A binder for this site has to cover an uneven surface, made up largely of loops, where nonpolar side chains lie among arginines and exposed backbone. It must bury the greasy patches without leaving the polar groups beside them short of partners. The target is a putative signal-transduction protein from Cryptosporangium containing cAMP-binding and CBS domains, and the sequence may represent only part of it. All structures and changes in binding described here are computed, not measured.

The target sequence is: MTNRTVRDVMTTEVRTVHPGSSVKAVAEQFDLGRISAVPVVNEERHVLGVISETDLLHKITYQDDADGRPRLLRRHRADRAKADGMTAAELMTTPPVTVGPGASLTEAAGLMERTAVKRLPVIDESGALVGIVSRGDLIRVFTRSDADILREVEREIFLRVLMLPPGMASAEVTDGVVTIRGALARECETEVAGDLVRRVDGVVGVDNQLTYRLDDTTYRAIRDADAPRGVFY

The starting binder, with 73 residues, is: MSLEEQALRIIRKIEELQIELFMVLQALASGGGDPEAIIEYIAFLKSYIAWLEKELKEVIKEIKEEEEEEEEQ

Structure prediction before any mutation:
Amino acid sequence: MTNRTVRDVMTTEVRTVHPGSSVKAVAEQFDLGRISAVPVVNEERHVLGVISETDLLHKITYQDDADGRPRLLRRHRADRAKADGMTAAELMTTPPVTVGPGASLTEAAGLMERTAVKRLPVIDESGALVGIVSRGDLIRVFTRSDADILREVEREIFLRVLMLPPGMASAEVTDGVVTIRGALARECETEVAGDLVRRVDGVVGVDNQLTYRLDDTTYRAIRDADAPRGVFY
Amino acid sequence: MSLEEQALRIIRKIEELQIELFMVLQALASGGGDPEAIIEYIAFLKSYIAWLEKELKEVIKEIKEEEEEEEEQ
Repeated sequence: MTNRTVRDVMTTEVRTVHPGSSVKAVAEQFDLGRISAVPVVNEERHVLGVISETDLLHKITYQDDADGRPRLLRRHRADRAKADGMTAAELMTTPPVTVGPGASLTEAAGLMERTAVKRLPVIDESGALVGIVSRGDLIRVFTRSDADILREVEREIFLRVLMLPPGMASAEVTDGVVTIRGALARECETEVAGDLVRRVDGVVGVDNQLTYRLDDTTYRAIRDADAPRGVFY
Repeated sequence: MSLEEQALRIIRKIEELQIELFMVLQALASGGGDPEAIIEYIAFLKSYIAWLEKELKEVIKEIKEEEEEEEEQ
């Protein structure tokens, strides 16, 4: 049972190009060292393809030269001329490999591996681009140690946020799955605790075994039957 | 989170538990429910509040120590 999805880790500010965009316009989006792929979208923001930095270099480097000049000399000058005339539609990889925002991180990672891509455009039900997720985004989530996760759960969630006395709750972490046990005061607090732990970076699942001392039904019955208005406030 | 913000959150939690303690004490006085279970829950709430009061004192001590360090500089 997974609680983190692509939507939770994706970048929503995505640089794109149109199919008619020039090679120069595409190269400007790569902004040397900042991104490795750019989606090609139409006016409705549907993803038509993806251009990787490697694709750009490969297509420019290996295009044939019809002039009869020596290959190295002709290729240098011809590559600039052909690159100026090429469009994003001619450079892009099609069909695009994409993922939905509801996909699990494991599904996204598997897709990246099977298709040898480092980034996936994220598309909604209409086919419109809503984000991009990278291998680096997934690596940051998956490489946090269990000990570091445990320390954050105990110090930040149990002690600082929930203000639980030592020993009231405990956690164990194995491969990013956090098991939480103990007895809290109210039933609703057990659900809040689970939700907070799930949001900790590196957590891939929560096994919530917390119990409570007073259920919400019993609490409401006591409150409604015996509490005059104003006594508690 | 700043120390002052942490102190405020502890104060709010204490107030929440005190409200619940008053409600449960009234239920015991009125004869509602299982008296033995209610008495155990009262003891739990009192212990929880006492621990929070100790934590609050510690946070307030830290706030005062930071103020003294700033004045000495």

The binder presents two helices. On the first, R9 hydrogen-bonds to the backbone of target V161, while K13 and E20 form salt bridges with target E189 and R186. The second lays Y41, F44, Y48 and W51 across the target. Each design modifies the current lead, initially this sequence, and is compared with it.

The first design makes the change L52I in the second helix, where leucine only grazes target M163. Swap in isoleucine and the binder is predicted to bind more strongly, so this becomes the current lead. I52 touches M163 just as lightly, while binder E20 gains packing against target R186. Branching closer to the backbone may adjust how the helices sit, though the local contacts do not explain the gain.

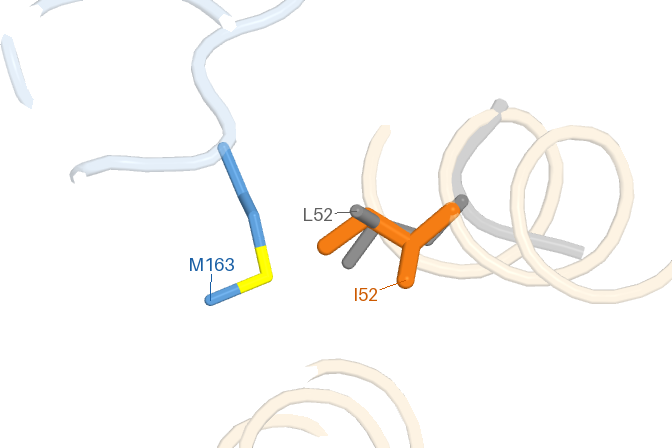
L52I beside target M163, with the old side chain in gray, the new one in orange and the target in blue. Here and below, any dashes link polar atoms that lie close in one sampled model; the text follows the consensus of the predictions, so the two can differ.

The next design tries S30H in the first helix, where serine brushes target D226. With this modification the predicted affinity holds steady, and the lead is unchanged. Histidine finds no lasting partner, which suggests that the serine's contact matters little.

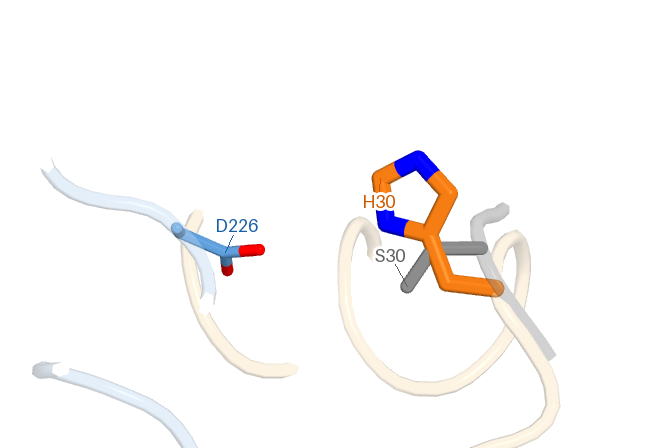
S30H shown with target D226.

S30R replaces the same serine near target D226. With arginine in place, the binder is predicted to outperform the current lead, and the change is carried forward. R30 has no steady target contact, but binder E16 gains a salt bridge with target R186. A positive charge near D226 may help at a distance, which mostly neutral histidine would not.

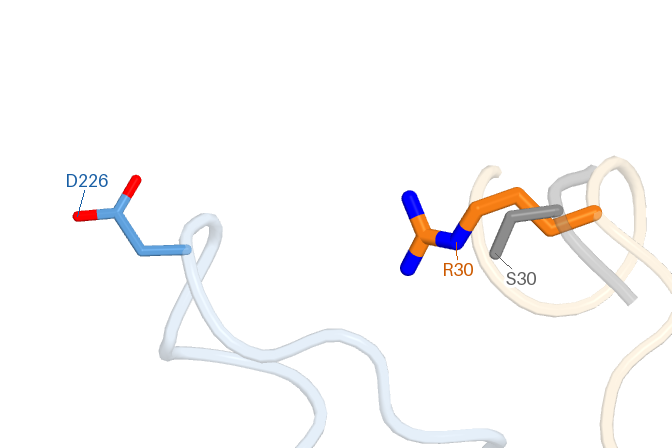
S30R shown with target D226.

F44L alters a second-helix phenylalanine that packs against target M168, A185 and R213. Swapping in leucine leaves a far weaker predicted binder, and F44 stays. The model cannot place the variant confidently. Leucine is also nonpolar, but probably lacks the reach and flat face needed to span these residues.

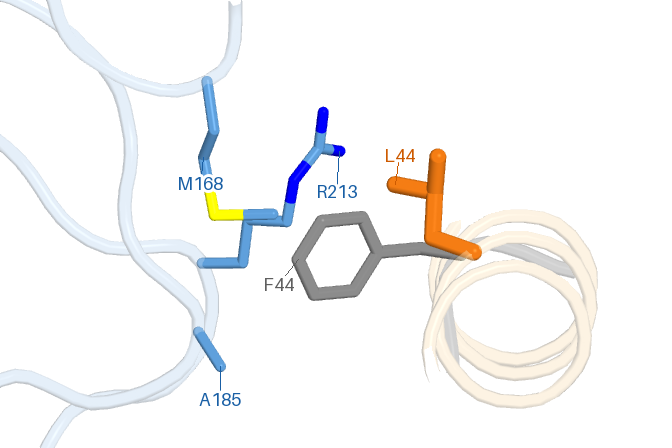
F44L overlaid on the earlier design's pose, with target M168, A185 and R213.

Another design combines F44W, at that same patch, with Y48F, at a tyrosine that packs on target P165 and M168 and hydrogen-bonds to the M163 backbone. The computed verdict is strongly detrimental, and both changes are dropped. No reliable binding arrangement emerges. Tryptophan may be too bulky, and phenylalanine lacks the hydroxyl for hydrogen bonding, but these effects cannot be separated.

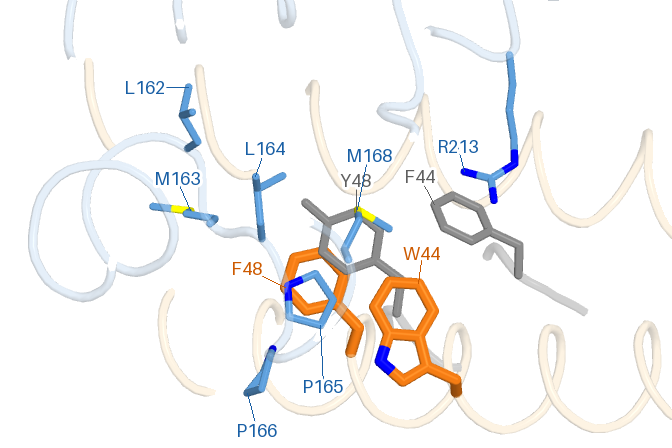
F44W and Y48F among target residues including M163, P165, M168 and R213.

F44Y is then paired with Y41F, which alters a ring resting on target R213 and L214. The binder bearing both falls far below the current lead in the prediction and is set aside. Its position on the target is uncertain. In effect a hydroxyl moves from one ring to another, and either its loss at 41 or its burial at 44 could be costly.

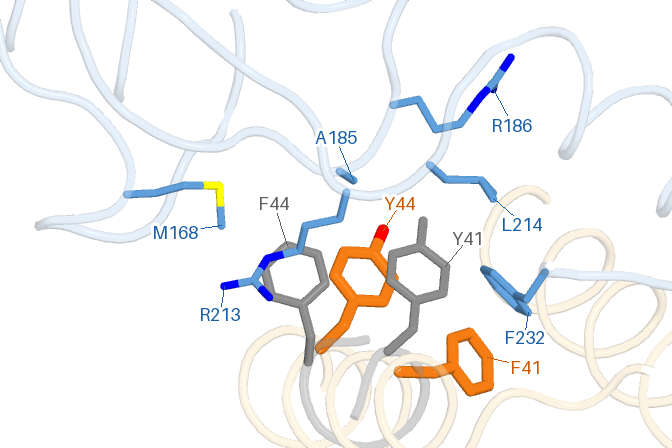
Y41F and F44Y overlaid on the earlier design's pose, near target M168, A185, R213 and L214.

The following design joins M23Y in the first helix to G32N in the connecting loop. The methionine packs on target Y219, I222 and R223, while the glycine has no steady partner. Make both changes and the binder ends up stronger in the model, becoming the current lead. Y23 lies against Y219 and R223, and N32 lightly touches target F232. An aromatic ring plausibly suits those tyrosine and arginine neighbors, although the gain belongs to the pair.

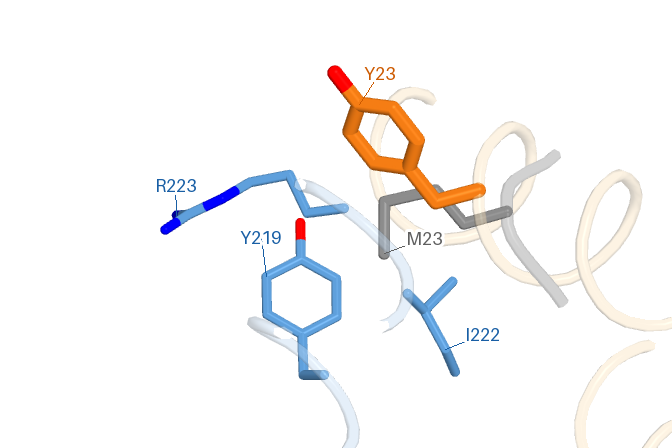
M23Y with target Y219, I222 and R223.

D34E lengthens a loop residue with no stable target contact, and comes with I52Y at the edge of target M163. Under these changes the predicted affinity falls sharply, and neither is kept. The complex cannot be modelled with confidence. Tyrosine may crowd a space suited to isoleucine, or glutamate may disturb the loop.

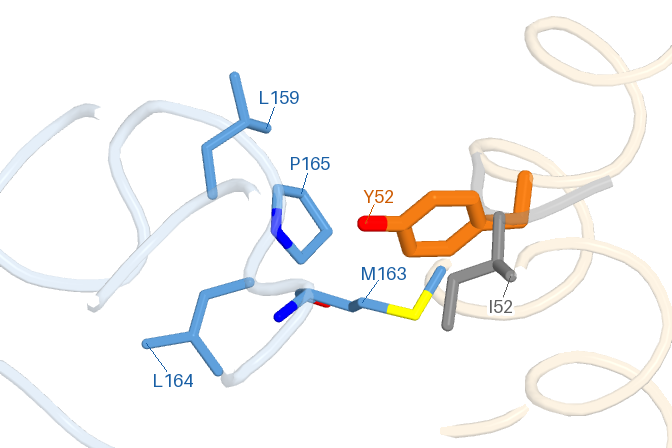
I52Y near target L159, M163, L164 and P165.

A27M enlarges a first-helix alanine that sits against target I222. With methionine in place, the binder is predicted to underperform the current lead, so alanine remains. M27 still packs on I222, and binder Y23 now does too. Added contact need not mean a better fit, and the longer chain may be awkward to accommodate.

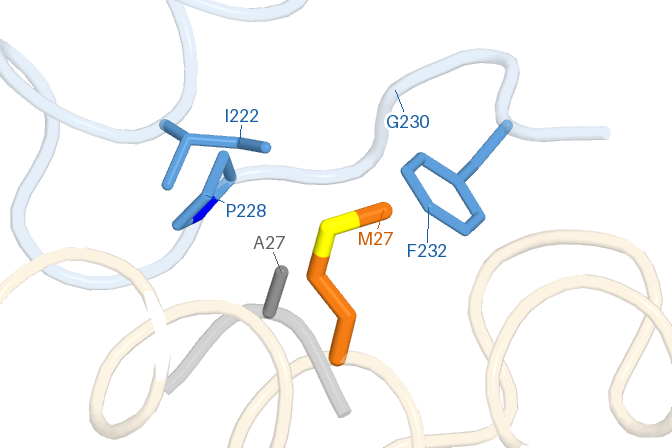
A27M with target I222, P228, G230 and F232.

The next design changes both helices, with Q26R at a glutamine lacking steady target contacts and A37H at an alanine packed on target F232. Swapping in the pair yields a stronger predicted binder, which becomes the current lead. R26 hydrogen-bonds to the backbone of target I222 and R223. H37 keeps the F232 contact, packs on target Y233 and hydrogen-bonds to its backbone, while binder Y23 gains packing on I222. Both new side chains appear to satisfy exposed backbone groups, but their separate contributions are unknown.

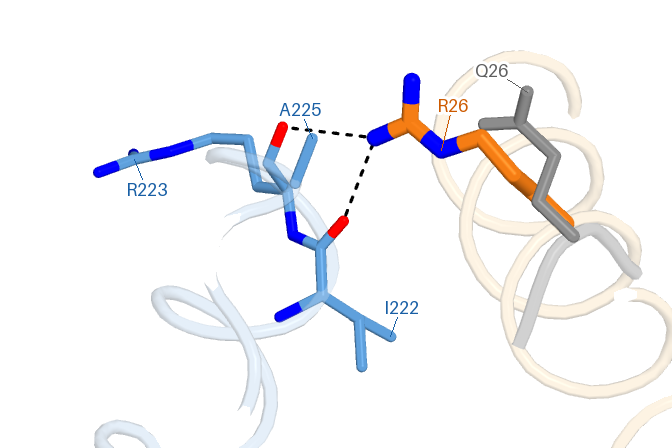
Q26R with target I222, R223 and A225.

Q6F, at a first-helix glutamine with no persistent target contact, is tried together with Y23L, at the ring lying on target Y219, I222 and R223. The model judges the combination severely detrimental, and the lead stands. With no dependable structure, this design alone cannot show which change is responsible.

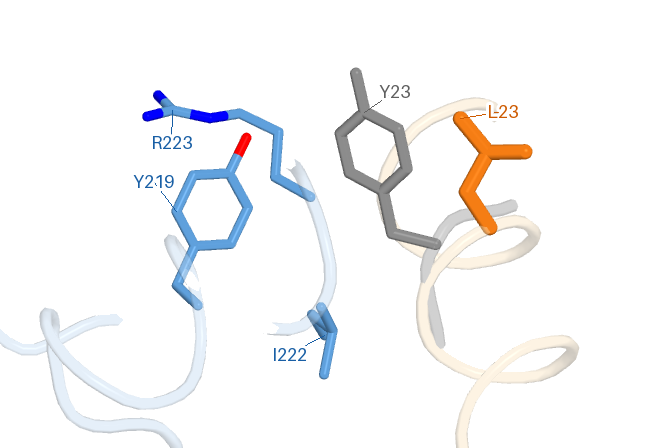
Y23L overlaid on the earlier design's pose, with target Y219, I222 and R223.

Q6F is then made by itself, replacing the same unengaged glutamine. The binder bearing it is predicted to perform far worse than the current lead and is discarded. Its placement is again uncertain, and no lost glutamine contact explains why. A large nonpolar ring near target R160 and M163 might favor a competing arrangement.

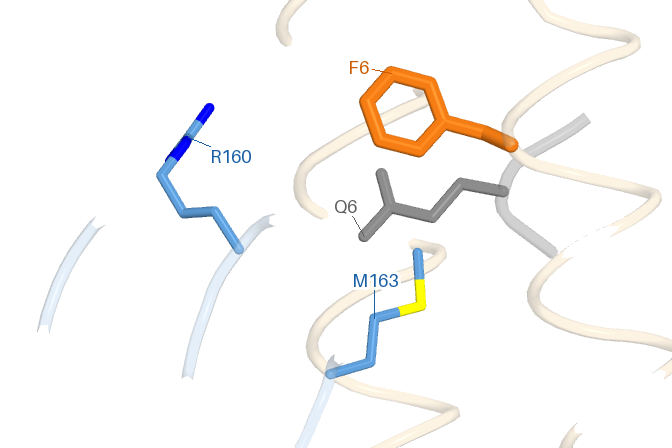
Q6F near target R160 and M163.

Y23L is likewise made alone, removing the ring from target Y219, I222 and R223. Swap in leucine and the predicted binder ends up much weaker, so Y23 is retained. No trustworthy binding mode appears, which means that either half of the earlier pair is enough to unsettle the model. Both methionine and tyrosine are accommodated here, suggesting that short, branched leucine lacks the reach or shape required.

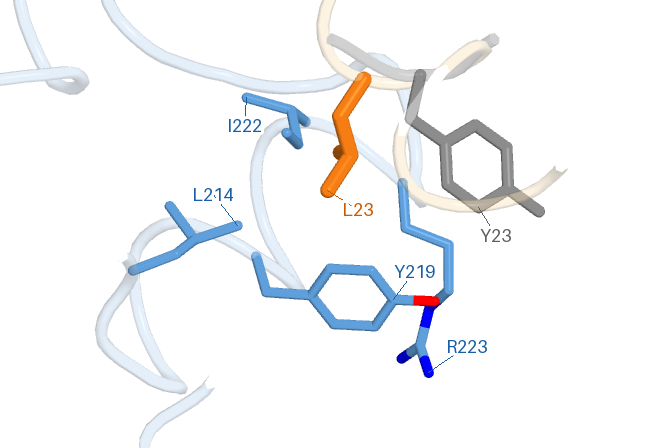
Y23L overlaid on the earlier design's pose, with target L214, Y219, I222 and R223.

E53K reverses the charge of a second-helix residue that makes no steady target contact. The computed affinity falls steeply, and the glutamate stays. K53 also has no target partner. Elsewhere, binder R30 gains a salt bridge with target D226 and binder H37 a hydrogen bond to the target R213 backbone, while binder R9 loses its packing on target M163. These shifts hardly account for so large a loss. Added positive charge may be unwelcome near an arginine-rich site, or may upset charge pairing within the binder.

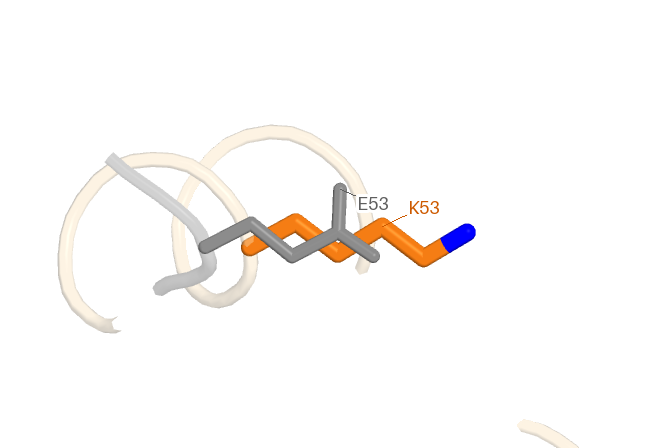
E53K, with no target residue close enough to be drawn.

I52L restores the original leucine where isoleucine skims target M163. With it in place, the binder is predicted to fall far short of the current lead, and I52 is kept. L52 still grazes M163, but binder Y23 loses its packing on target Y219. This agrees with the first design and suggests that position 52 acts indirectly, through the seating of the helices.

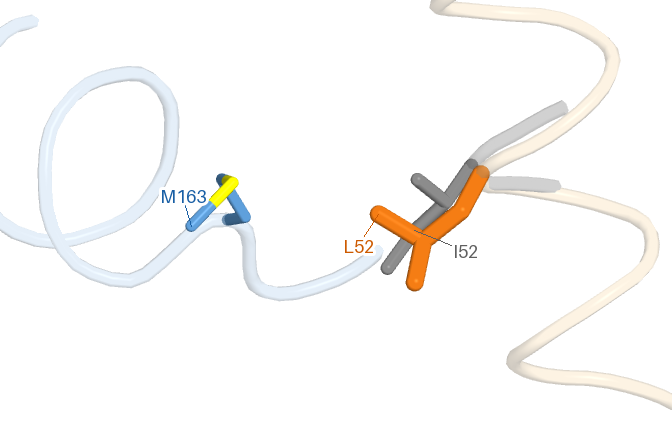
I52L beside target M163.

The best design overall is the lead obtained with Q26R and A37H, which also carries L52I, S30R, M23Y and G32N. It has a confidently modelled interface and is predicted to bind far better than the starting binder.

Its sequence is: MSLEEQALRIIRKIEELQIELFYVLRALARGNGDPEHIIEYIAFLKSYIAWIEKELKEVIKEIKEEEEEEEEQ

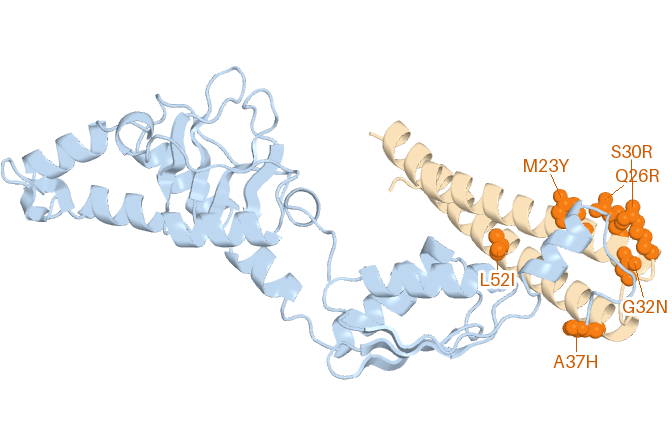
The whole final complex, with the target in pale blue, the binder in pale orange and side chains that differ from the start as orange spheres.

The predictions favor a binder whose second helix offers a row of aromatic rings: Y41 on target R213, L214 and F232, F44 on M168, A185 and R213, Y48 on P165 and M168, and W51 on L159 and M163 through P166. On the first helix, they favor tyrosine at 23 against target Y219, I222 and R223, and a small residue at 27. Polar anchors complete the modelled interface, with binder K13 and E20 pairing with target E189 and R186, and binder R9, R26, H37 and Y48 bonding to target backbone. R26 and H37 are supported only as a pair, and several other anchors are never varied.

Positions with little direct contact also count, and the predictions prefer glutamine at 6, arginine at 30, isoleucine at 52 and glutamate at 53. They disfavor leucine at 23, 44 or 52, methionine at 27, phenylalanine at 6 and lysine at 53, as well as the paired aromatic exchanges tried along the second helix.